Designing a minibinder against the UPF0122 protein SAMN02910264_01909

The target is the UPF0122 protein SAMN02910264_01909 from Eubacteriales.

Target sequence: MREKSVRTDLLLDFYGNLLTPKMRRTCESYYNDDLTLAEIAESEGISRQGVHDTVKRAEKQLEEYEEKLGLLKLFEMQQAKAKIALEHIKSGDTDKAAKELEELIEEM

Starting minibinder: GDNLDKFFAKVWFYMRENNPIYYEIVEELFGDDVDLDKYKEELKKLRKRVEKLSDDDDDEIIDLIVAYMKKQKELLKLALKYLKRKRKDDD

Computed backbone of the complex, before any changes:
């Protein structure tokens, strides 16, 4: 089953500059430009399997960077706290909204 | 090294600029009473300055990242101050 991962797309936004230029270019074509592996292979003058292998190596490297750095996890936590604060604001629960904002600001 | 510092600067800008929920919070509390375009424009100016710096400008890059983070915190502190003031009024 071939699915383009939203998680990997975000990891590419955070860590793409740490990939080799070839890996980054191939991943950007696949995730950002929505090209198929066959289209990328034709454009780069390599086999479809070579493109697949490049994407898989890049995905593994992106996950390894996230394991060490945790920047996507930090971003998701901050976004979740802000979303909870917004929901409390909309429901009129001022005390809970203020608590979430205090925690978010302290962790920034 | 220098490439790693530039990487972190770009990630920190990405994390802060691409989190529009902060603007939604201010819009929900203040509507048009707060000029969010002013905050967005100030953040854009800081981003453009970071993009113009060379690899030799590490101290300036760090200072600009701190200024960017401080501006984002000011936005949320405005919301927090309003919420705390509203709690006092309800008492």
């Amino acid at each position: 089953m071939r699915e383009k991962s939203v998680r990997t797309d975000l990891l590419l936004d955070f860590y793409g500059n740490l990939l080799t230029p070839k890996m980054r270019r191939t991943c950007e074509s696949y995730y950002n430009d929505d090209l198929t592996l066959a289209e990328i292979a034709e454009s780069e003058g390599i086999s479809r399997q070579g493109v697949h292998d490049t994407v898989k190596r890049a995905e593994k490297q992106l996950e390894e960077y996230e394991e060490k750095l945790g920047l996507l996890k930090l971003f998701e936590m901050q976004q979740a706290k802000a979303k909870i604060a917004l929901e409390h604001i909309k429901s009129g629960d001022t005390d809970k909204a203020a608590k979430e904002l205090e925690e978010l600001i302290e962790e920034m | 090294g220098d490439n790693l510092d530039k990487f972190f600067a770009k990630v920190w800008f990405y994390m802060r600029e691409n989190n529009p929920i902060y603007y939604e919070i201010v819009e929900e509390l203040f509507g048009d009473d707060v000029d969010l375009d002013k905050y967005k424009e100030e953040l854009k100016k800081l981003r453009k300055r970071v993009e113009k710096l060379s690899d030799d400008d590490d101290d300036e890059i760090i200072d600009l990242i701190v200024a960017y983070m401080k501006k984002q915190k000011e936005l949320l502190k405005l919301a927090l101050k309003y919420l705390k003031r509203k709690r006092k009024d309800d008492d």

Every structure and outcome described here is computed, and none has been measured in an experiment.

The first variant makes two substitutions in the binder's first helix, K10→N and I21→L, and the model finds it more likely to bind than the starting design. K10 has no lasting contact with the target, whereas the shorter asparagine rests against target D13 and hydrogen bonds to its backbone. At position 21, leucine keeps the isoleucine's contacts with target A82 and K83 and also reaches Q79. Either the new hydrogen bond or the differently branched hydrophobic side chain could be responsible. Both carry forward in what is now the current lead.

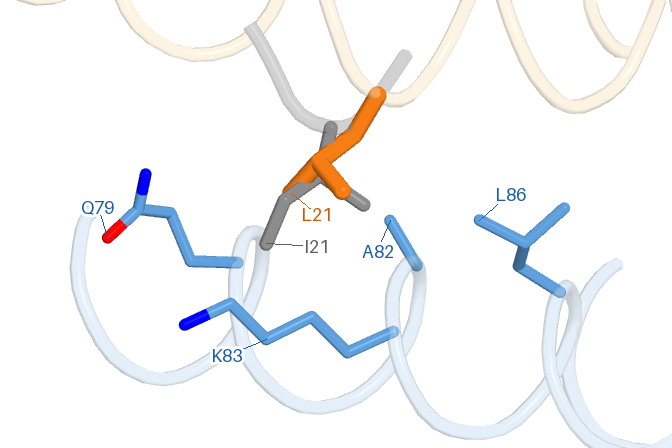
I21→L beside target Q79, A82, K83 and L86, with the old side chain in gray, the new one in orange and target residues in blue. These views use one predicted model apiece and draw its polar contacts as dashes; the text counts only contacts that most of the models share.

Next come L29→F in the first helix and K84→R in the third. By the model, binding becomes far less likely. In the current lead, L29 touches target I89 and K84 forms a salt bridge with target E102. The variant cannot be placed reliably on the target, so its contacts are unknown. Arginine keeps the positive charge, which makes the bulky phenylalanine a tempting suspect, but neither change is tested alone. Both are dropped.

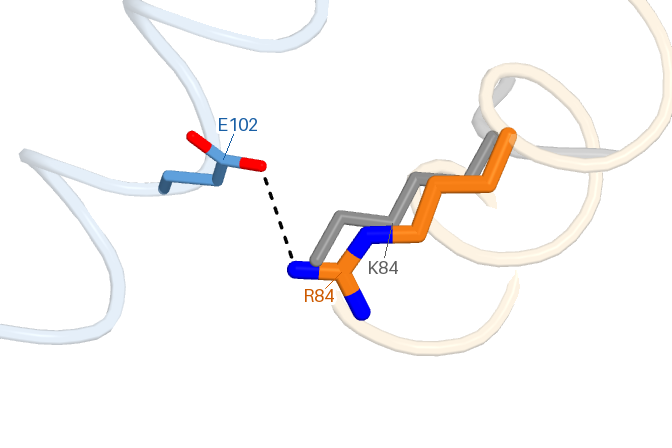
K84→R on the binder, with target E102.

D55→E, in a binder loop, leaves the predicted chance of binding about the same. Neither residue makes steady contact with the target, and lengthening an acidic side chain by one carbon seems to matter little here. The current lead keeps D55.

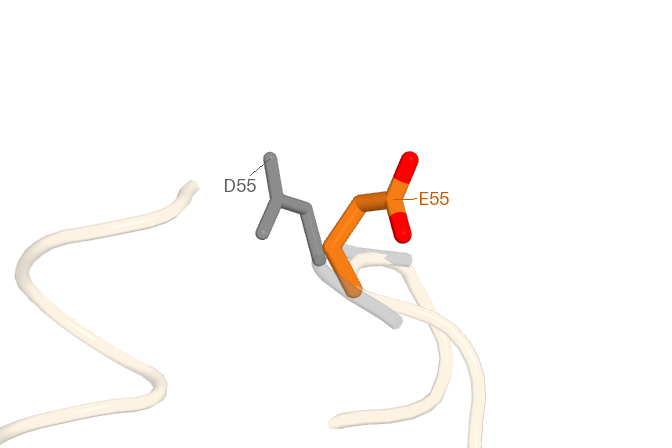
D55→E, with no target residue near enough to show.

A variant pairing Y14→K in the first helix with R87→I in the third is more likely to bind, according to the model. Y14 lies against target L10, D13, F14 and F75 and hydrogen bonds to D13. Lysine gives up L10 but keeps the others and forms a salt bridge with D13. Its hydrocarbon stem and charged tip plausibly suit a patch where aromatic rings sit beside an acid. Position 87 makes the opposite trade, losing a salt bridge with target D95 while the isoleucine nestles against T94 and D95. The credit cannot be divided, and both substitutions join the current lead.

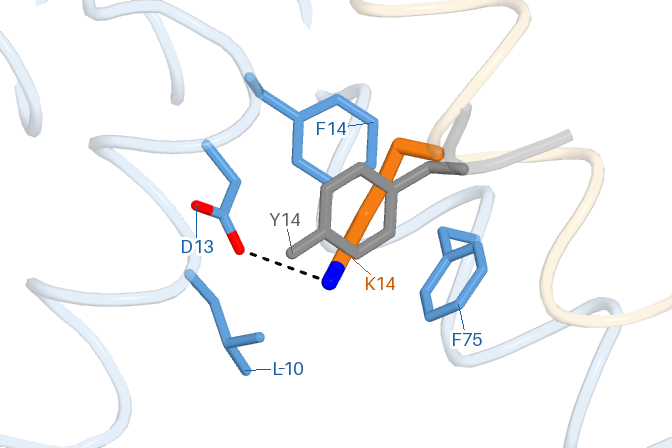
Y14→K among target L10, D13, F14 and F75.

With N18→Y and L29→I, both in the first helix, the model rates binding as much less likely. Binder N18 sits against target F75 and Q79, hydrogen bonding to Q79 and to the backbone of F75, while L29 meets target I89. No dependable arrangement emerges for the variant. A large ring may be unable to reproduce the small amide's hydrogen bonds, though reshaping position 29 could also hurt. Neither is kept.

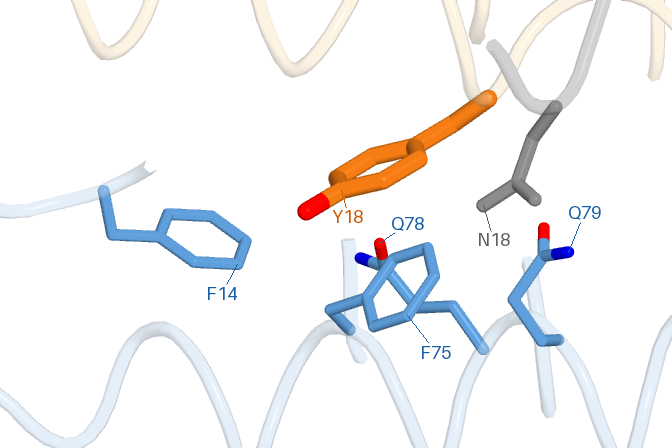
N18→Y near target F14, F75, Q78 and Q79.

Q72→G, in the third helix, lowers the predicted likelihood of binding. Glutamine leans on target M108, which glycine hardly reaches, and binder L76 loses its contact with target L101. Glycine also tends to destabilize helices, so the cost may reflect both lost packing and a looser backbone. Q72 stays.

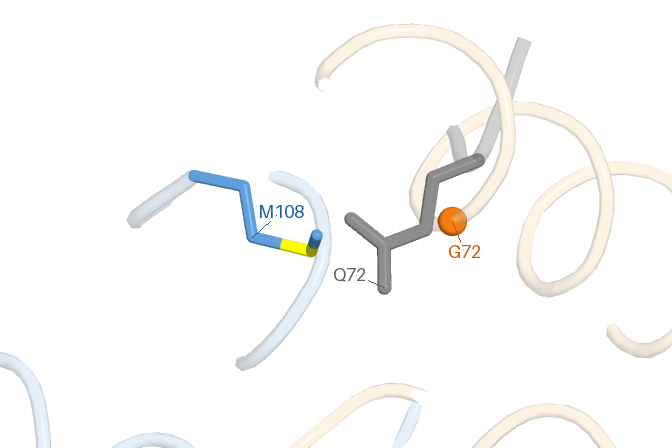
Q72→G next to target M108.

The next variant combines N18→K with I87→V and is far less likely to bind in the model's estimate. It yields no trustworthy complex to inspect. Lysine may fail to replace the hydrogen bonds that N18 makes with target F75 and Q79, and valine offers less surface than isoleucine to target T94 and D95. Either explanation is an inference, and the current lead is unchanged.

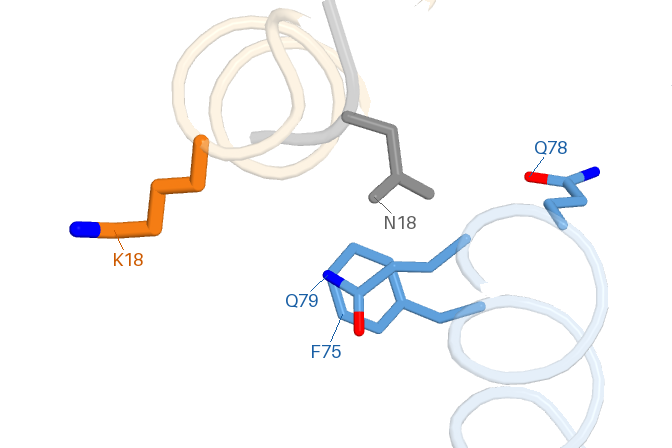
N18→K laid onto the earlier design's pose, with target F75, Q78 and Q79.

L83→F, alone in the third helix, makes predicted binding much less likely. Phenylalanine touches the same target residues as leucine, T94, A97 and A98, so its own contacts do not explain the drop. Elsewhere, binder I25 gains target L101, but binder E28, L76 and K86 lose target L86, L101 and T94, respectively. Perhaps the larger ring shifts how the helices sit against the target. Leucine is retained.

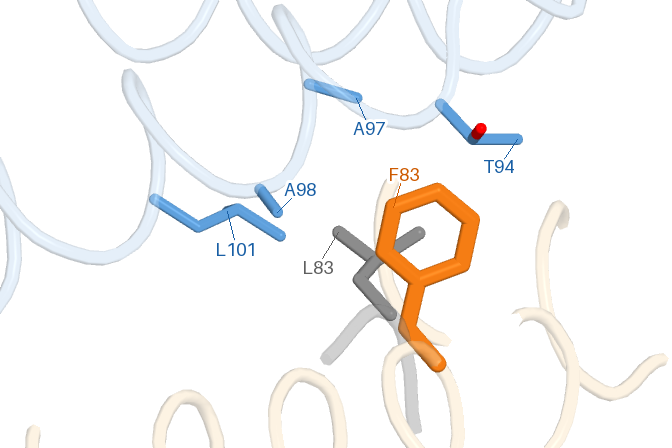
L83→F beside target T94, A97, A98 and L101.

Back in the first helix, E28→A gives a design that the model considers more likely to bind. Glutamate lies against target L86, I89 and K90, while alanine only grazes L86 and I89. Binder V11 gains contact with target F14, although binder K6 loses target N17 and binder L76 loses target L104. These contacts offer no clear reason for the gain. It may help to remove a charge from beside hydrophobic residues, and alanine also favors a helix. This variant becomes the current lead.

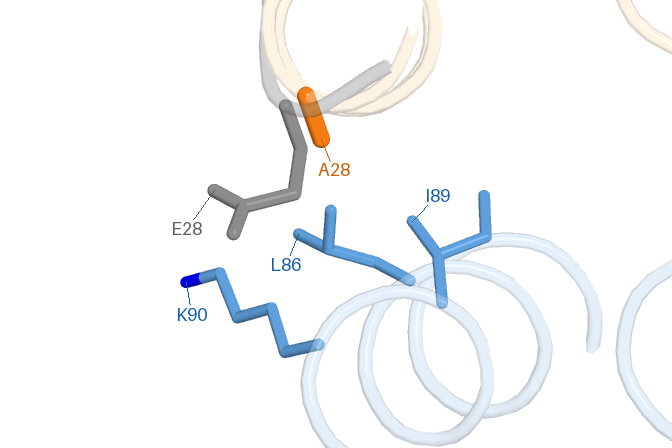
E28→A with target L86, I89 and K90.

When N18→Q and I25→Y go into the first helix together, the modelled chance of binding falls sharply. In the current lead, I25 fits against target A82, L86 and I89, a hydrophobic patch where tyrosine may be too large. Glutamine preserves the amide of N18 but moves it farther out, possibly spoiling the hydrogen bonds to target F75 and Q79. The variant's placement is too uncertain to check either idea, and it is set aside.

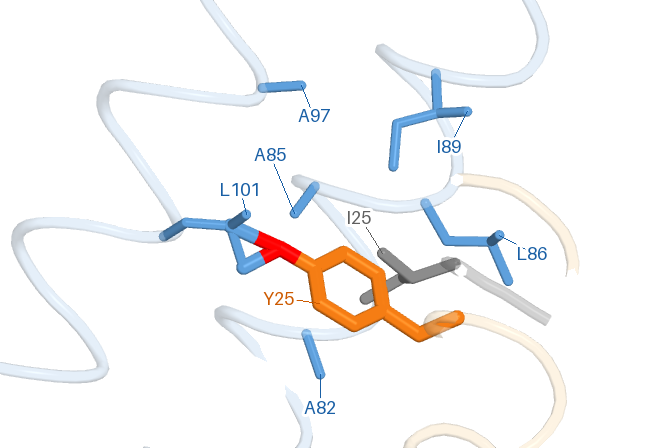
I25→Y among target A82, A85, L86, I89, A97 and L101.

N10→L leaves the binder far less likely to bind, by the model. The asparagine's hydrogen bond to the backbone of target D13 disappears, and leucine finds no stable contact in its place. Farther along the helix, binder M15 loses target L71 and L74, and binder E17 loses target F75. A leucine side chain cannot hydrogen bond, so the result suggests that a polar anchor here helps position the helix. N10 remains.

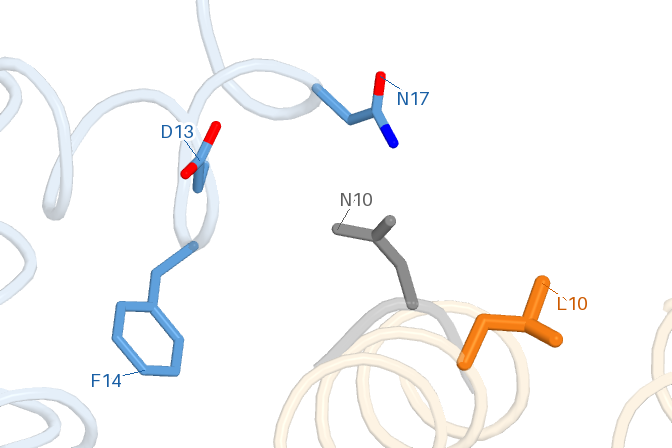
N10→L near target D13, F14 and N17.

Another variant carries V11→I in the first helix and K77→E in the third. The model judges it much less likely to bind. Valine touches target F14 and L71, but isoleucine keeps only L71, which binder M15 now loses. Glutamate at 77 still meets target I105, as lysine does, yet it reverses the charge facing an acidic stretch of the target. Disturbed packing, repulsion or both may be at work, and neither substitution carries forward.

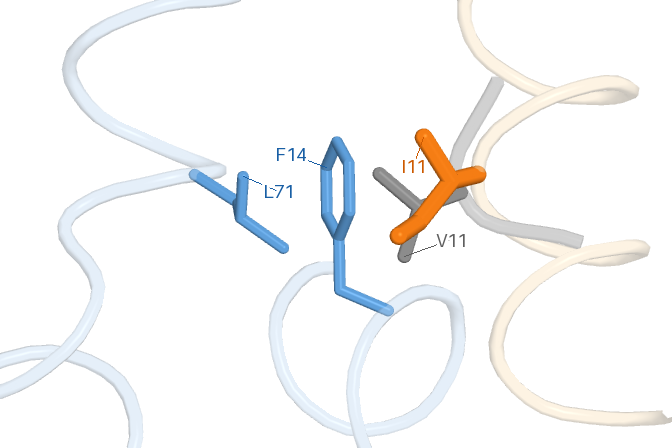
V11→I beside target F14 and L71.

Y22→F and I25→V each trim a side chain in the first helix, and together they make binding far less likely in the prediction. Y22 normally contacts target A82, L104 and M108, while I25 contacts target A82, L86 and I89. The model settles on no convincing complex, so this pair alone cannot show which trim matters. The current lead stands.

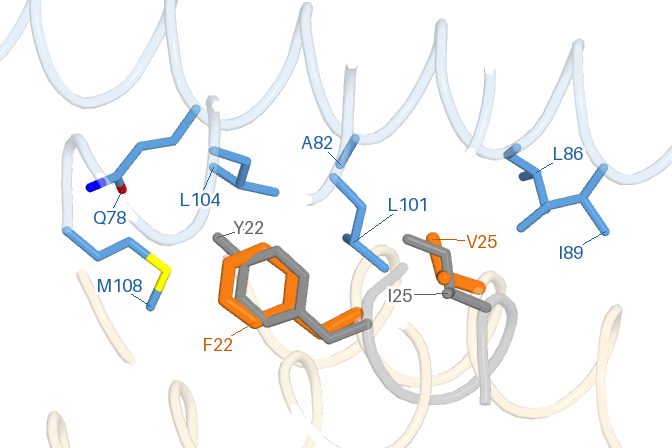
Y22→F and I25→V with target Q78, A82, L86, I89, L101, L104 and M108.

Y22→F by itself is also predicted to be far less likely to bind. Phenylalanine keeps target A82 and M108 but loses L104. Binder V11 and M15 both lose target F14, and M15 loses target L71 as well. Removing the hydroxyl is therefore enough for a large computed penalty. No hydrogen bond from Y22 to the target is seen, so the hydroxyl may instead help seat the ring or shape the binder. Tyrosine is kept.

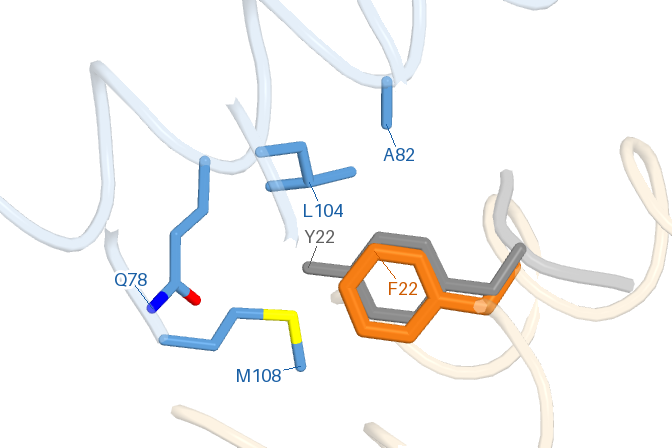
Y22→F near target Q78, A82, L104 and M108.

With M15→Q in the first helix, the model finds binding less likely. Methionine spreads across a hydrophobic cluster of target F14, L71, L74 and F75, whereas glutamine merely brushes Q78. Binder V11 also loses target F14 and L71, and N18 loses its hydrogen bond to the target backbone. The two side chains are similar in length, which points to polarity as the likely problem. M15 stays.

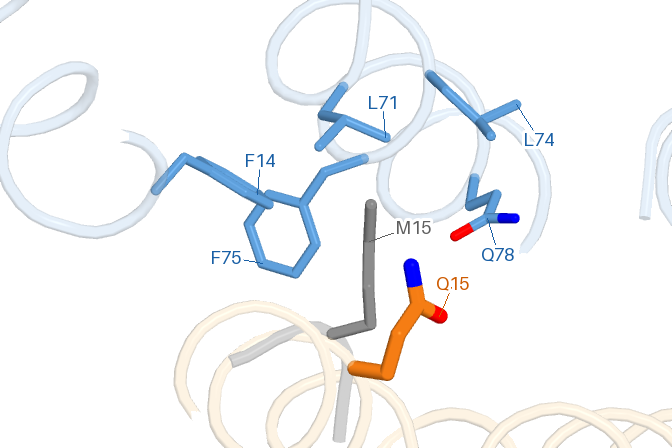
M15→Q among target F14, L71, L74, F75 and Q78.

L43→M, in the second helix, also comes out less likely to bind in the model. Neither residue has a persistent target contact, and the interface loses none elsewhere, so the contacts leave this unexplained. An effect on the binder's own packing is possible. The substitution is dropped.

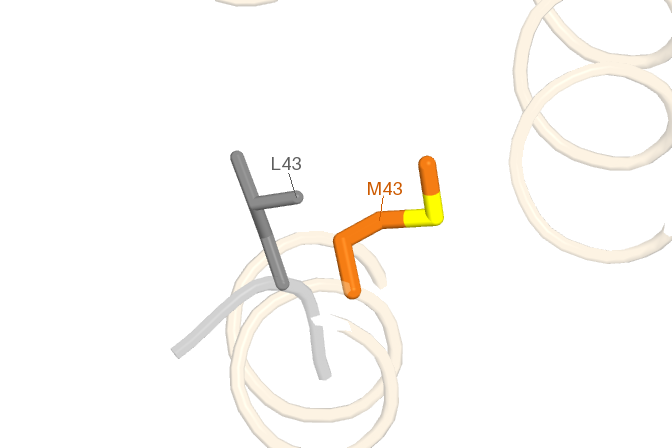
L43→M, with no target residue close enough to draw.

The best design overall carries K10→N, Y14→K, I21→L, E28→A and R87→I. By the model it is far more likely to bind than the starting design, and its interface is predicted with confidence.

Final minibinder: GDNLDKFFANVWFKMRENNPLYYEIVEALFGDDVDLDKYKEELKKLRKRVEKLSDDDDDEIIDLIVAYMKKQKELLKLALKYLKRKIKDDD

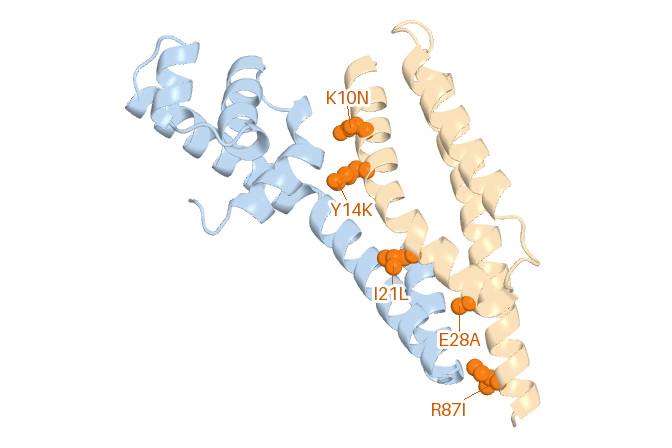
The whole final complex, with the target in pale blue, the binder in pale orange and side chains that differ from the start as orange spheres.

For this target, the predictions favor a binder that presents closely fitted hydrophobic side chains along its first and third helices. Binder F7, V11 and M15 cover the region around target F14 and L71. Binder L21, Y22 and I25 gather around target A82, with tyrosine strongly preferred to phenylalanine at 22. Binder L76, L80, L83 and I87 follow the target from T94 to M108. Polar residues fit where they have specific partners: asparagine at 10 for the backbone of target D13, lysine at 14 for its charge, asparagine at 18 for target F75 and Q79, and lysine at 84 for target E102. At 28, a small, neutral alanine is favored over glutamate.

The predictions argue against leucine at 10, a polar amide at 15, glycine at 72, a bulky ring at 83 and, away from the interface, methionine at 43. Changes at 11, 18, 25, 29, 77 and 84 fare poorly but appear only in pairs, as do the favored changes at 14, 21 and 87, so those individual preferences are less certain.